Engineer: The target is L-2-amino-thiazoline-4-carboxylic acid hydrolase, or possibly one domain of it, and the binder is a 76-residue minibinder.

Target sequence: MKYAGMSFGMWVLFSGSFQKQLTAVLGYDAATAKAITKKAKPKYKAIIADLPEFEKADRFKMNIVNCAMLGAFILSMPQRPEVDRLTDYYAKAMMTAPMQWFCRKSGKSKFTAKDIAAMKATAALNAADRNPYSWNMEFYEYPDGSGYEGRFTKCGICVLMKELGLYDLAPALCRLDYTMSEAGGVTNFVRQYTLASGGPYCDCGYKKKG

Starting binder: SPSLSKKLIRKARKIIRAAIDFYLDLNGRKGLPDFVDDLVIFGASYYKEYLPGISIRTLKRQLQKIADEVVRDIFQ

The two are predicted to dock like this:
Amino acid sequence: MKYAGMSFGMWVLFSGSFQKQLTAVLGYDAATAKAITKKAKPKYKAIIADLPEFEKADRFKMNIVNCAMLGAFILSMPQRPEVDRLTDYYAKAMMTAPMQWFCRKSGKSKFTAKDIAAMKATAALNAADRNPYSWNMEFYEYPDGSGYEGRFTKCGICVLMKELGLYDLAPALCRLDYTMSEAGGVTNFVRQYTLASGGPYCDCGYKKKG
Amino acid sequence: SPSLSKKLIRKARKIIRAAIDFYLDLNGRKGLPDFVDDLVIFGASYYKEYLPGISIRTLKRQLQKIADEVVRDIFQ
């Protein structure tokens, strides 16, 4: 994957927040946080370079690029963070004002016919293993009309984190789905299993707030 | 009347370019004008919170100018 477009934009949009939260959440002083960020950039670019190109229609490109960025920061830290601390770090680093605004805008379109059609199209594209770093997703509407779920039998985060030697930290990224749903203000996120925790699948369920 | 400083304009341009590059990679050119409108509205509200001495009208005007320049540079 080239360091251009989304992978370039991801770094510019979020690296400042990732640096800030090294201090605010993980307790590094300002000089150390800056040094970690400086080390993380070439590691991020190296991880991106080793990823395959994603099909334009594969909506999970954003997720894997973001995972590569977090992985690069973890690999640049003097000490590996504990998973609960990393979970808090990642949620706060991602919840910039632009991201919160995006979550609210995205929430307004949830459960529309267009949204459901997009989910069905994603399931059709991601039904088979075309990309080792993408997701395999099935799509289910709940029979009572309360919402829907994407059900994943392969998770690109698990694949990439295992390759980086960070698989035990993969659960930290799973919490972001709850954080984004809360920021959107329209859905209650529900989940029984994650692949990252050894579950049989990952069920990302979205229920209407009522 | 107060306006965004030269330093803040340079920072805003870098962020707006990154956001548009991100958008184009994700969606292509379809819907870009609507995305730019949303980006300017959001950016003005963001700056208004931290720079209350600058009017929302001035913030929107300055950010719109930056976004237009960025779009022109990309598609020139």

What does the site look like?

Analyst: It is mostly helical. The binder's first helix lies against a hydrophobic patch that includes target Met6, Val12 and Leu13, with Lys61 nearby. Its second helix meets target Ala97, Pro98, Trp101 and Lys105. Every structure and effect on binding described here comes from computation rather than experiment.

Engineer: If Ala19Lys goes into the binder's first helix, is the complex more or less stable?

Analyst: Less stable, by prediction. Ala19 only grazes target Leu13, and the lysine variant has no reliable bound arrangement. A charge is probably unwelcome beside that leucine. The starting design remains the running best.

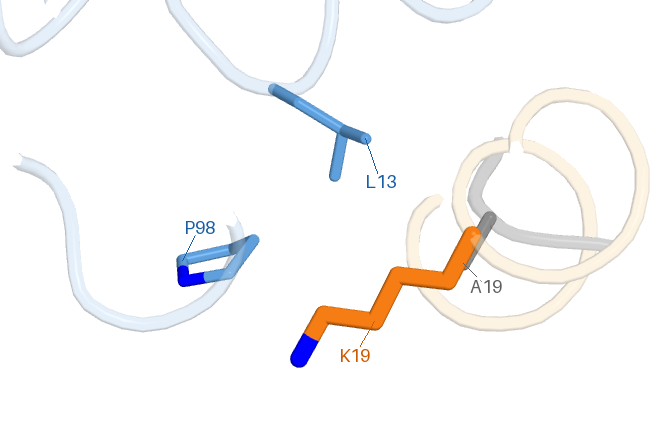
Ala19Lys is shown with the old side chain in gray, the new one in orange, and target Leu13 and Pro98 in blue. The close-ups each come from a single predicted structure, whose polar contacts are dashed; some don't hold up in repeat predictions, and the text doesn't count them.

Engineer: Suppose I say Phe22Tyr, in the same helix, impairs recognition of the target. True?

Analyst: True, recognition is predicted to suffer. Phe22 rests against target Met6, Met10 and Met62, whereas the tyrosine variant cannot be placed with confidence. The added hydroxyl may lack a partner among those methionines.

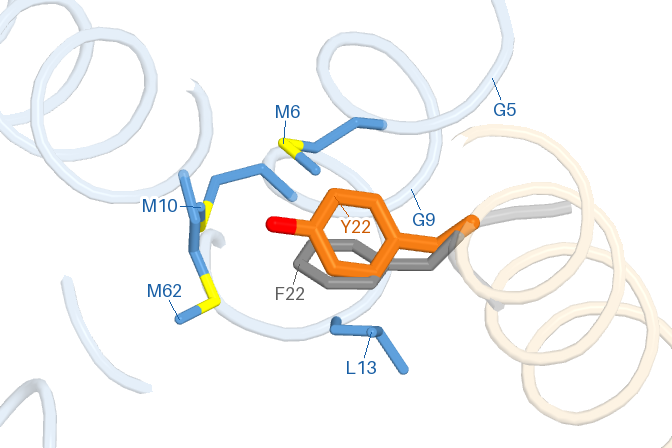
Phe22Tyr is overlaid on the earlier pose, near target Met6, Met10 and Met62.

Engineer: Does binding survive Ala18Ser intact?

Analyst: No, predicted binding weakens. Ala18, on the first helix, sets its methyl against target Val12 and Leu13. Serine leaves the docking uncertain, and since it is similar in size, polarity is the likelier problem.

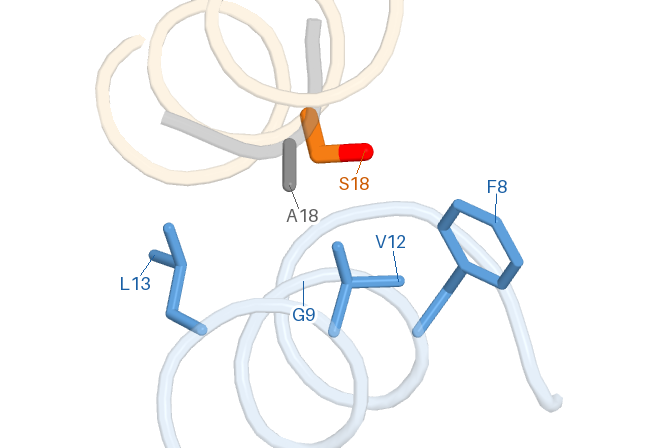
Ala18Ser appears beside target Gly9, Val12 and Leu13.

Engineer: Is Leu26His expected to enhance or reduce affinity?

Analyst: It is expected to reduce it. Leu26, farther along the first helix, touches target Met6, and no dependable complex emerges with histidine. A polar ring plausibly suits methionine less well than an aliphatic chain does.

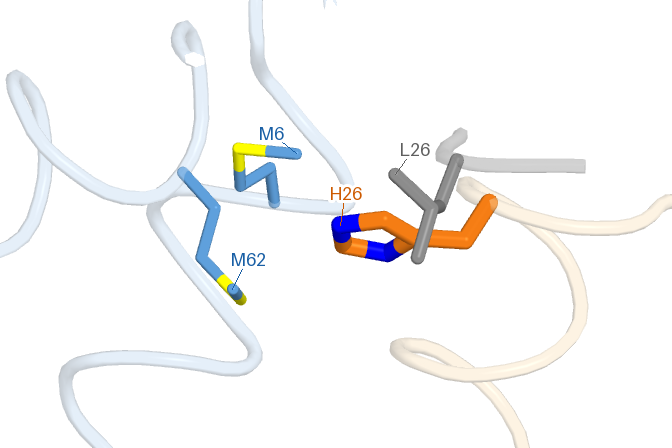
Leu26His is shown with target Met6 and Met62.

Engineer: Does the Phe22Asn variant outperform the running best at binding?

Analyst: No, it is predicted to underperform. Its placement is unresolved, but a short polar amide seems a poor substitute for the ring that contacts the target's methionine cluster.

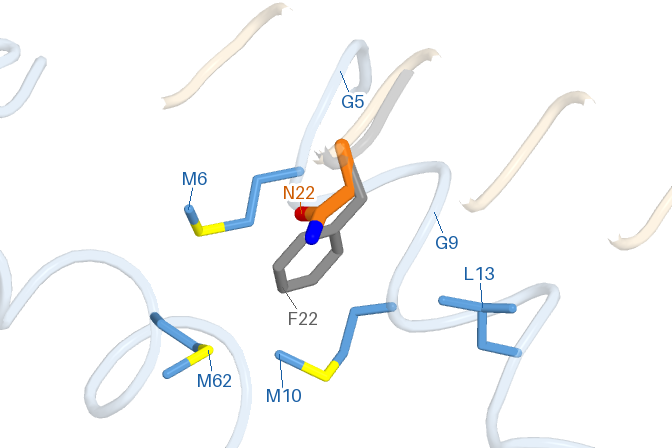
Phe22Asn is laid onto the earlier pose beside target Met6, Met10 and Met62.

Engineer: With Ala18Ile, is the complex more or less stable?

Analyst: The modelled complex is less stable, with no clear binding geometry. Isoleucine is hydrophobic, but its branched chain may need more room than alanine has against target Val12 and Leu13.

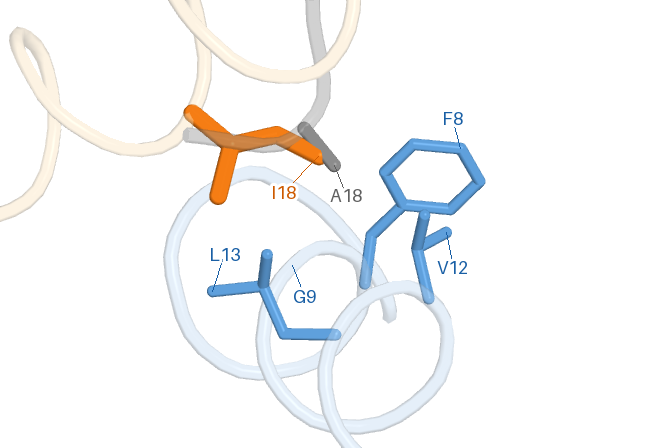
Ala18Ile is drawn with target Gly9, Val12 and Leu13.

Engineer: In the second helix, Phe42Glu impairs recognition. True or false?

Analyst: True, according to the prediction. Phe42 lies across target Ala97, Pro98 and Trp101. The variant's contacts are uncertain, though replacing an aromatic face with a carboxylate probably costs nonpolar packing.

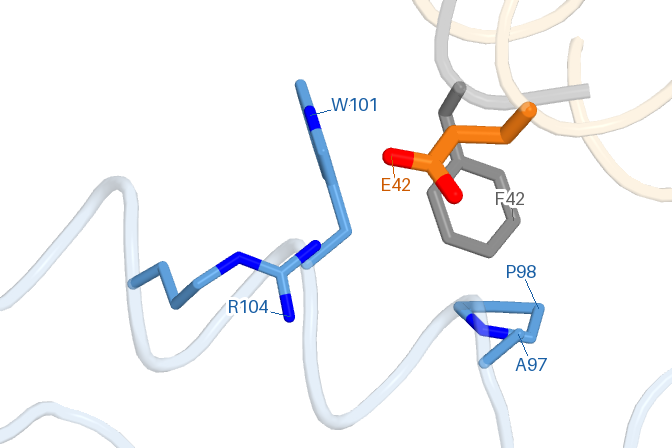
Phe42Glu appears with target Ala97, Pro98, Trp101 and Arg104.

Engineer: Does binding come through Asp25Ser, in the first helix, intact?

Analyst: No, it is computed to weaken. Asp25 touches target Met6, hydrogen-bonds to its backbone and forms a salt bridge with target Lys61. The serine variant has no trustworthy pose, and its neutral side chain cannot supply that charge pairing. The starting design is still the running best.

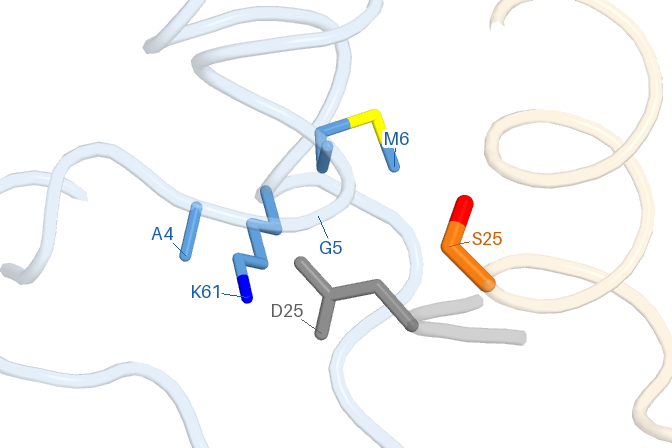
Asp25Ser is shown near target Gly5, Met6 and Lys61.

Engineer: Should I expect Phe22Ile to raise or lower affinity?

Analyst: Predicted affinity rises, and this becomes the running best. Ile22 keeps the contact with target Met6, gives up Met10 and Met62, and picks up Gly9. Binder Phe35 and Leu39 also come against target Trp101. A compact, wholly nonpolar side chain may let both helices settle more closely.

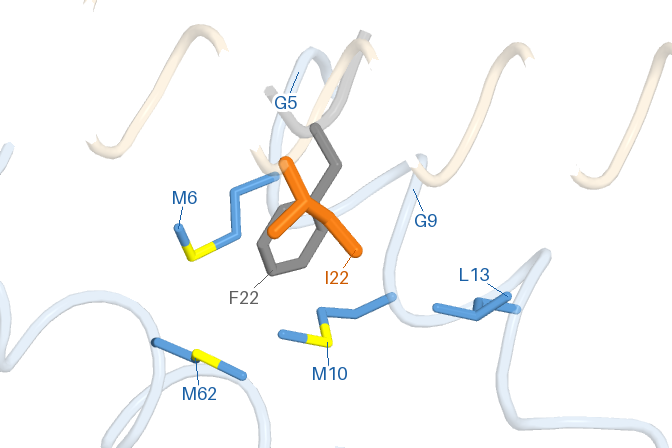
Phe22Ile is drawn among target Met6, Gly9, Met10 and Met62.

Engineer: Does adding Ala18Trp outperform that running best?

Analyst: No, predicted binding is far worse. Ala18 now nestles against target Gly9 as well as Val12 and Leu13, and tryptophan yields no convincing complex. Glycine lets a neighbouring helix approach closely, probably leaving no space for an indole.

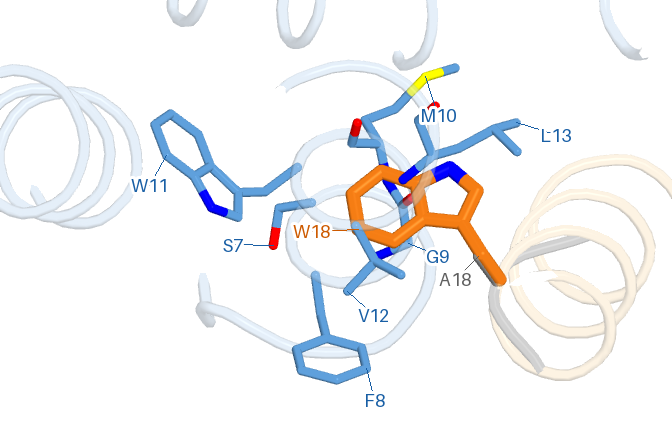
Ala18Trp is superimposed on the earlier pose with target Phe8, Gly9, Val12 and Leu13.

Engineer: If Ala18Asp goes in instead, does the complex gain or lose stability?

Analyst: It is predicted to lose a great deal, and the binder's position becomes uncertain. Aspartate would presumably bury a charge in the snug, nonpolar spot that alanine fills.

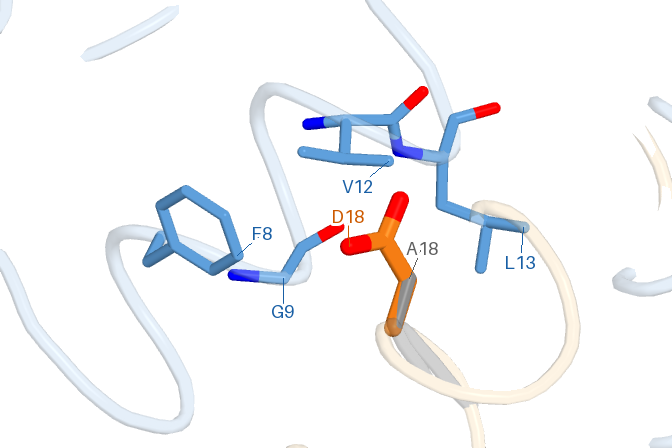
Ala18Asp is overlaid on the earlier pose beside target Gly9, Val12 and Leu13.

Engineer: Is it true that Asp21Val, in the first helix, impairs recognition?

Analyst: Not true; recognition is predicted to improve. Both residues contact target Gly5, so the contacts alone do not explain the gain. Valine may simply be easier to shield from water there. Val21 joins Ile22 in the running best.

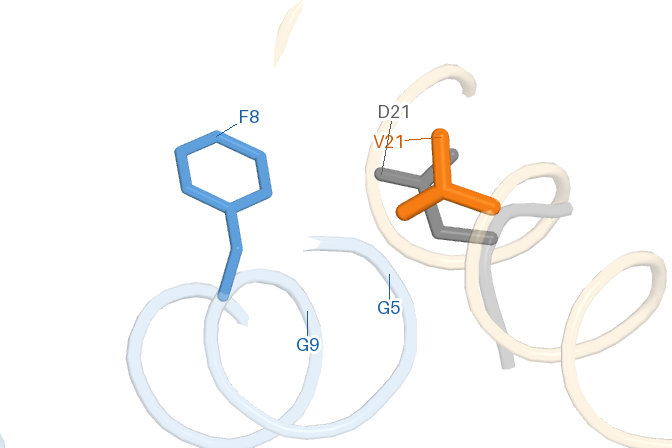
Asp21Val appears with target Gly5, Phe8 and Gly9.

Engineer: Does binding survive Asp38Ala, in the second helix, intact?

Analyst: No, it weakens in the model. Alanine touches target Trp101 but loses aspartate's salt bridge to target Lys105. The small nonpolar contact apparently does not repay that loss, so Asp38 stays.

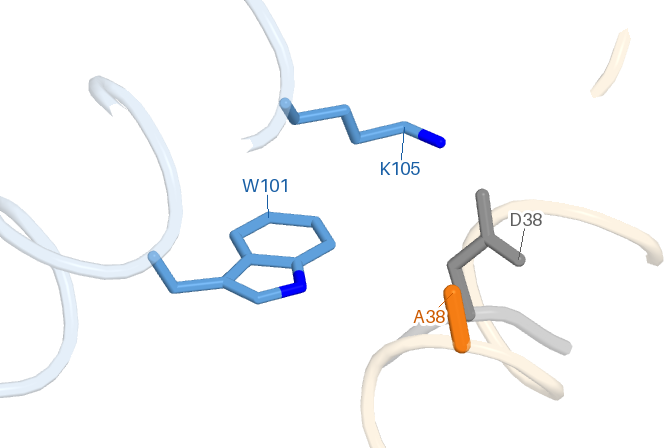
Asp38Ala is shown with target Trp101 and Lys105.

Engineer: Is Tyr46Gly, on that same helix, affinity-enhancing or affinity-reducing?

Analyst: It is expected to be reducing. Tyr46 leans on target Ala97, while glycine makes no lasting contact, although binder Asp38 gains one with target Trp101. Both the lost packing and glycine's tendency to loosen helices could contribute.

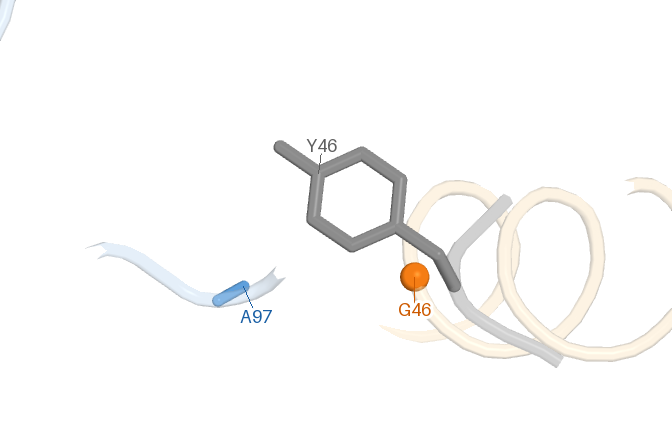
Tyr46Gly is drawn beside target Ala97.

Engineer: Does the Asp25Glu variant bind better than the running best?

Analyst: No, it is computed to bind less well. Glutamate still touches target Met6 and hydrogen-bonds to its backbone, but contact with target Gly5 goes, and a backbone hydrogen bond to target Lys61 replaces the salt bridge. The charge is unchanged, so the extra methylene probably misplaces the carboxylate.

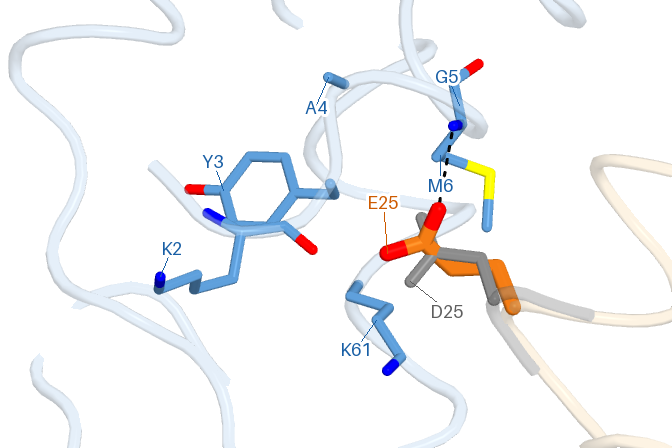
Asp25Glu appears near target Gly5, Met6 and Lys61.

Engineer: With Phe35Asn in the second helix, is the complex more or less stable?

Analyst: Much less stable, as modelled. Phe35 sits against target Trp101, and the asparagine variant finds no well-defined binding mode. A small amide probably cannot replace a broad hydrophobic contact with the indole.

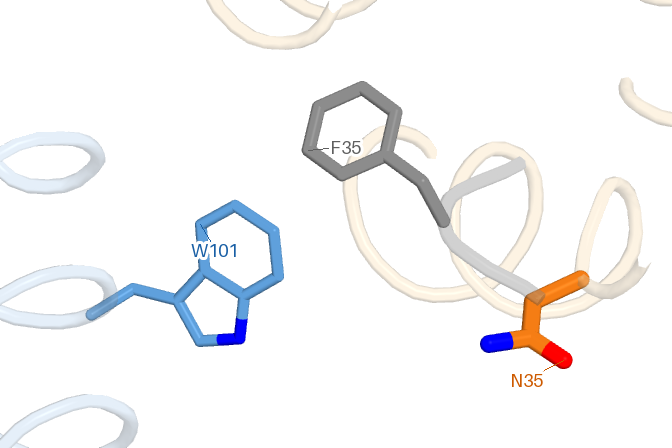
Phe35Asn is laid onto the earlier pose next to target Trp101.

Engineer: Suppose I say Ala19Ile impairs recognition. True?

Analyst: Not true; predicted recognition improves greatly, and the mutation is carried forward. Ala19 has no persistent target contact in the running best, whereas Ile19 reaches target Leu13 and Pro98. Binder Ile15 also gains contact with target Leu13, and binder Phe35 with target Lys105. Isoleucine seems to fill a nonpolar gap between two target helices, which would also fit the earlier result with charged lysine.

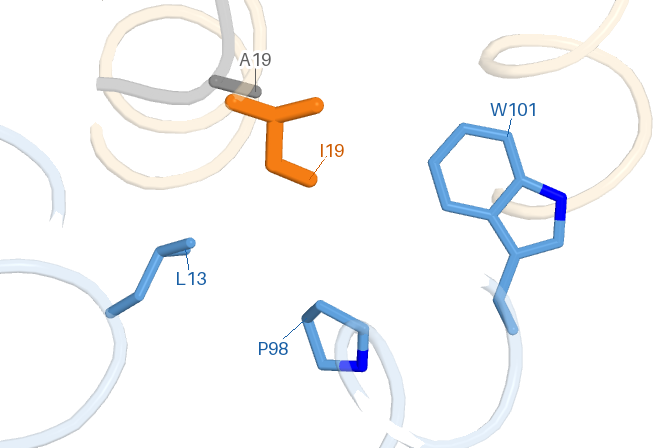
Ala19Ile is shown with target Leu13, Pro98 and Trp101.

Engineer: Does binding survive Gln64Arg, in the third helix, intact?

Analyst: Yes, predicted binding is about the same. Neither residue holds a steady contact with the target, which probably explains why the added charge matters little. The running best keeps Gln64.

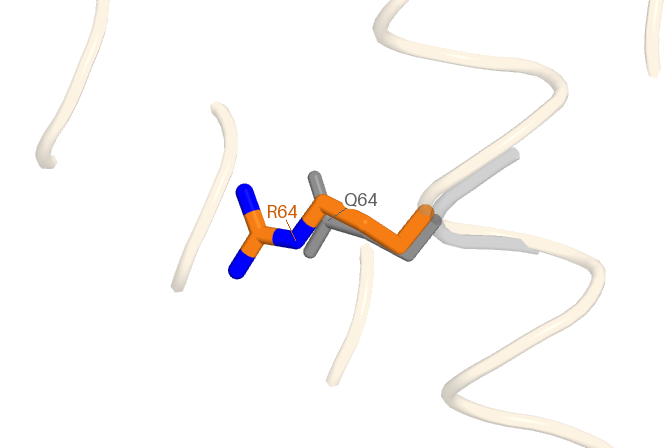
Gln64Arg is shown with no target residue close enough to draw.

Engineer: Which design comes out best overall?

Analyst: The one combining Ala19Ile, Asp21Val and Phe22Ile. It is predicted to bind far better than the start, and its interface is modelled with confidence.

Its sequence is: SPSLSKKLIRKARKIIRAIIVIYLDLNGRKGLPDFVDDLVIFGASYYKEYLPGISIRTLKRQLQKIADEVVRDIFQ

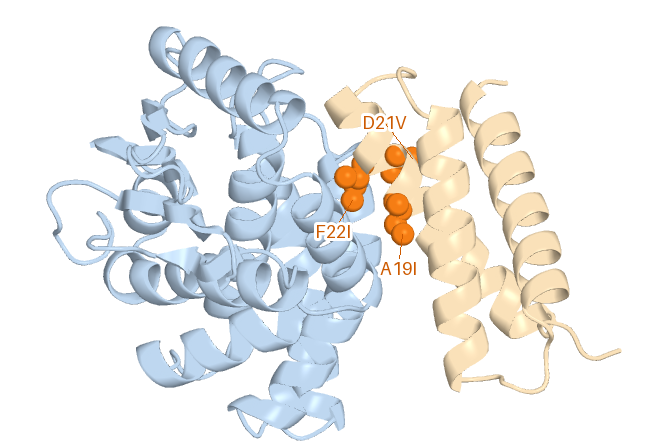
The whole final complex shows the target in pale blue and the binder in pale orange, with side chains that differ from the start as orange spheres.

Engineer: So what does this target want from a binder?

Analyst: The predictions favor a nonpolar face on the first helix, with each side chain sized to its place. Binder position 18 does best as alanine against target Gly9, Val12 and Leu13, while position 19 benefits from isoleucine spanning target Leu13 and Pro98. Valine suits position 21 beside target Gly5, isoleucine suits position 22 against target Met6, Gly9 and Leu13, and binder Leu26 covers target Met6 and Met62.

On the second helix, they favor keeping large hydrophobic side chains: binder Phe35, Leu39 and Phe42 around target Trp101, and binder Tyr46 on target Ala97. Binder Asp25 and Asp38 pair with target Lys61 and Lys105 respectively, and at position 25 aspartate is preferred even to glutamate.

The changes to avoid are added bulk or polarity at binder position 18, polar or charged replacements at 19, 22, 26, 35 and 42, glycine at 46, and removal of either aspartate that pairs with a target lysine.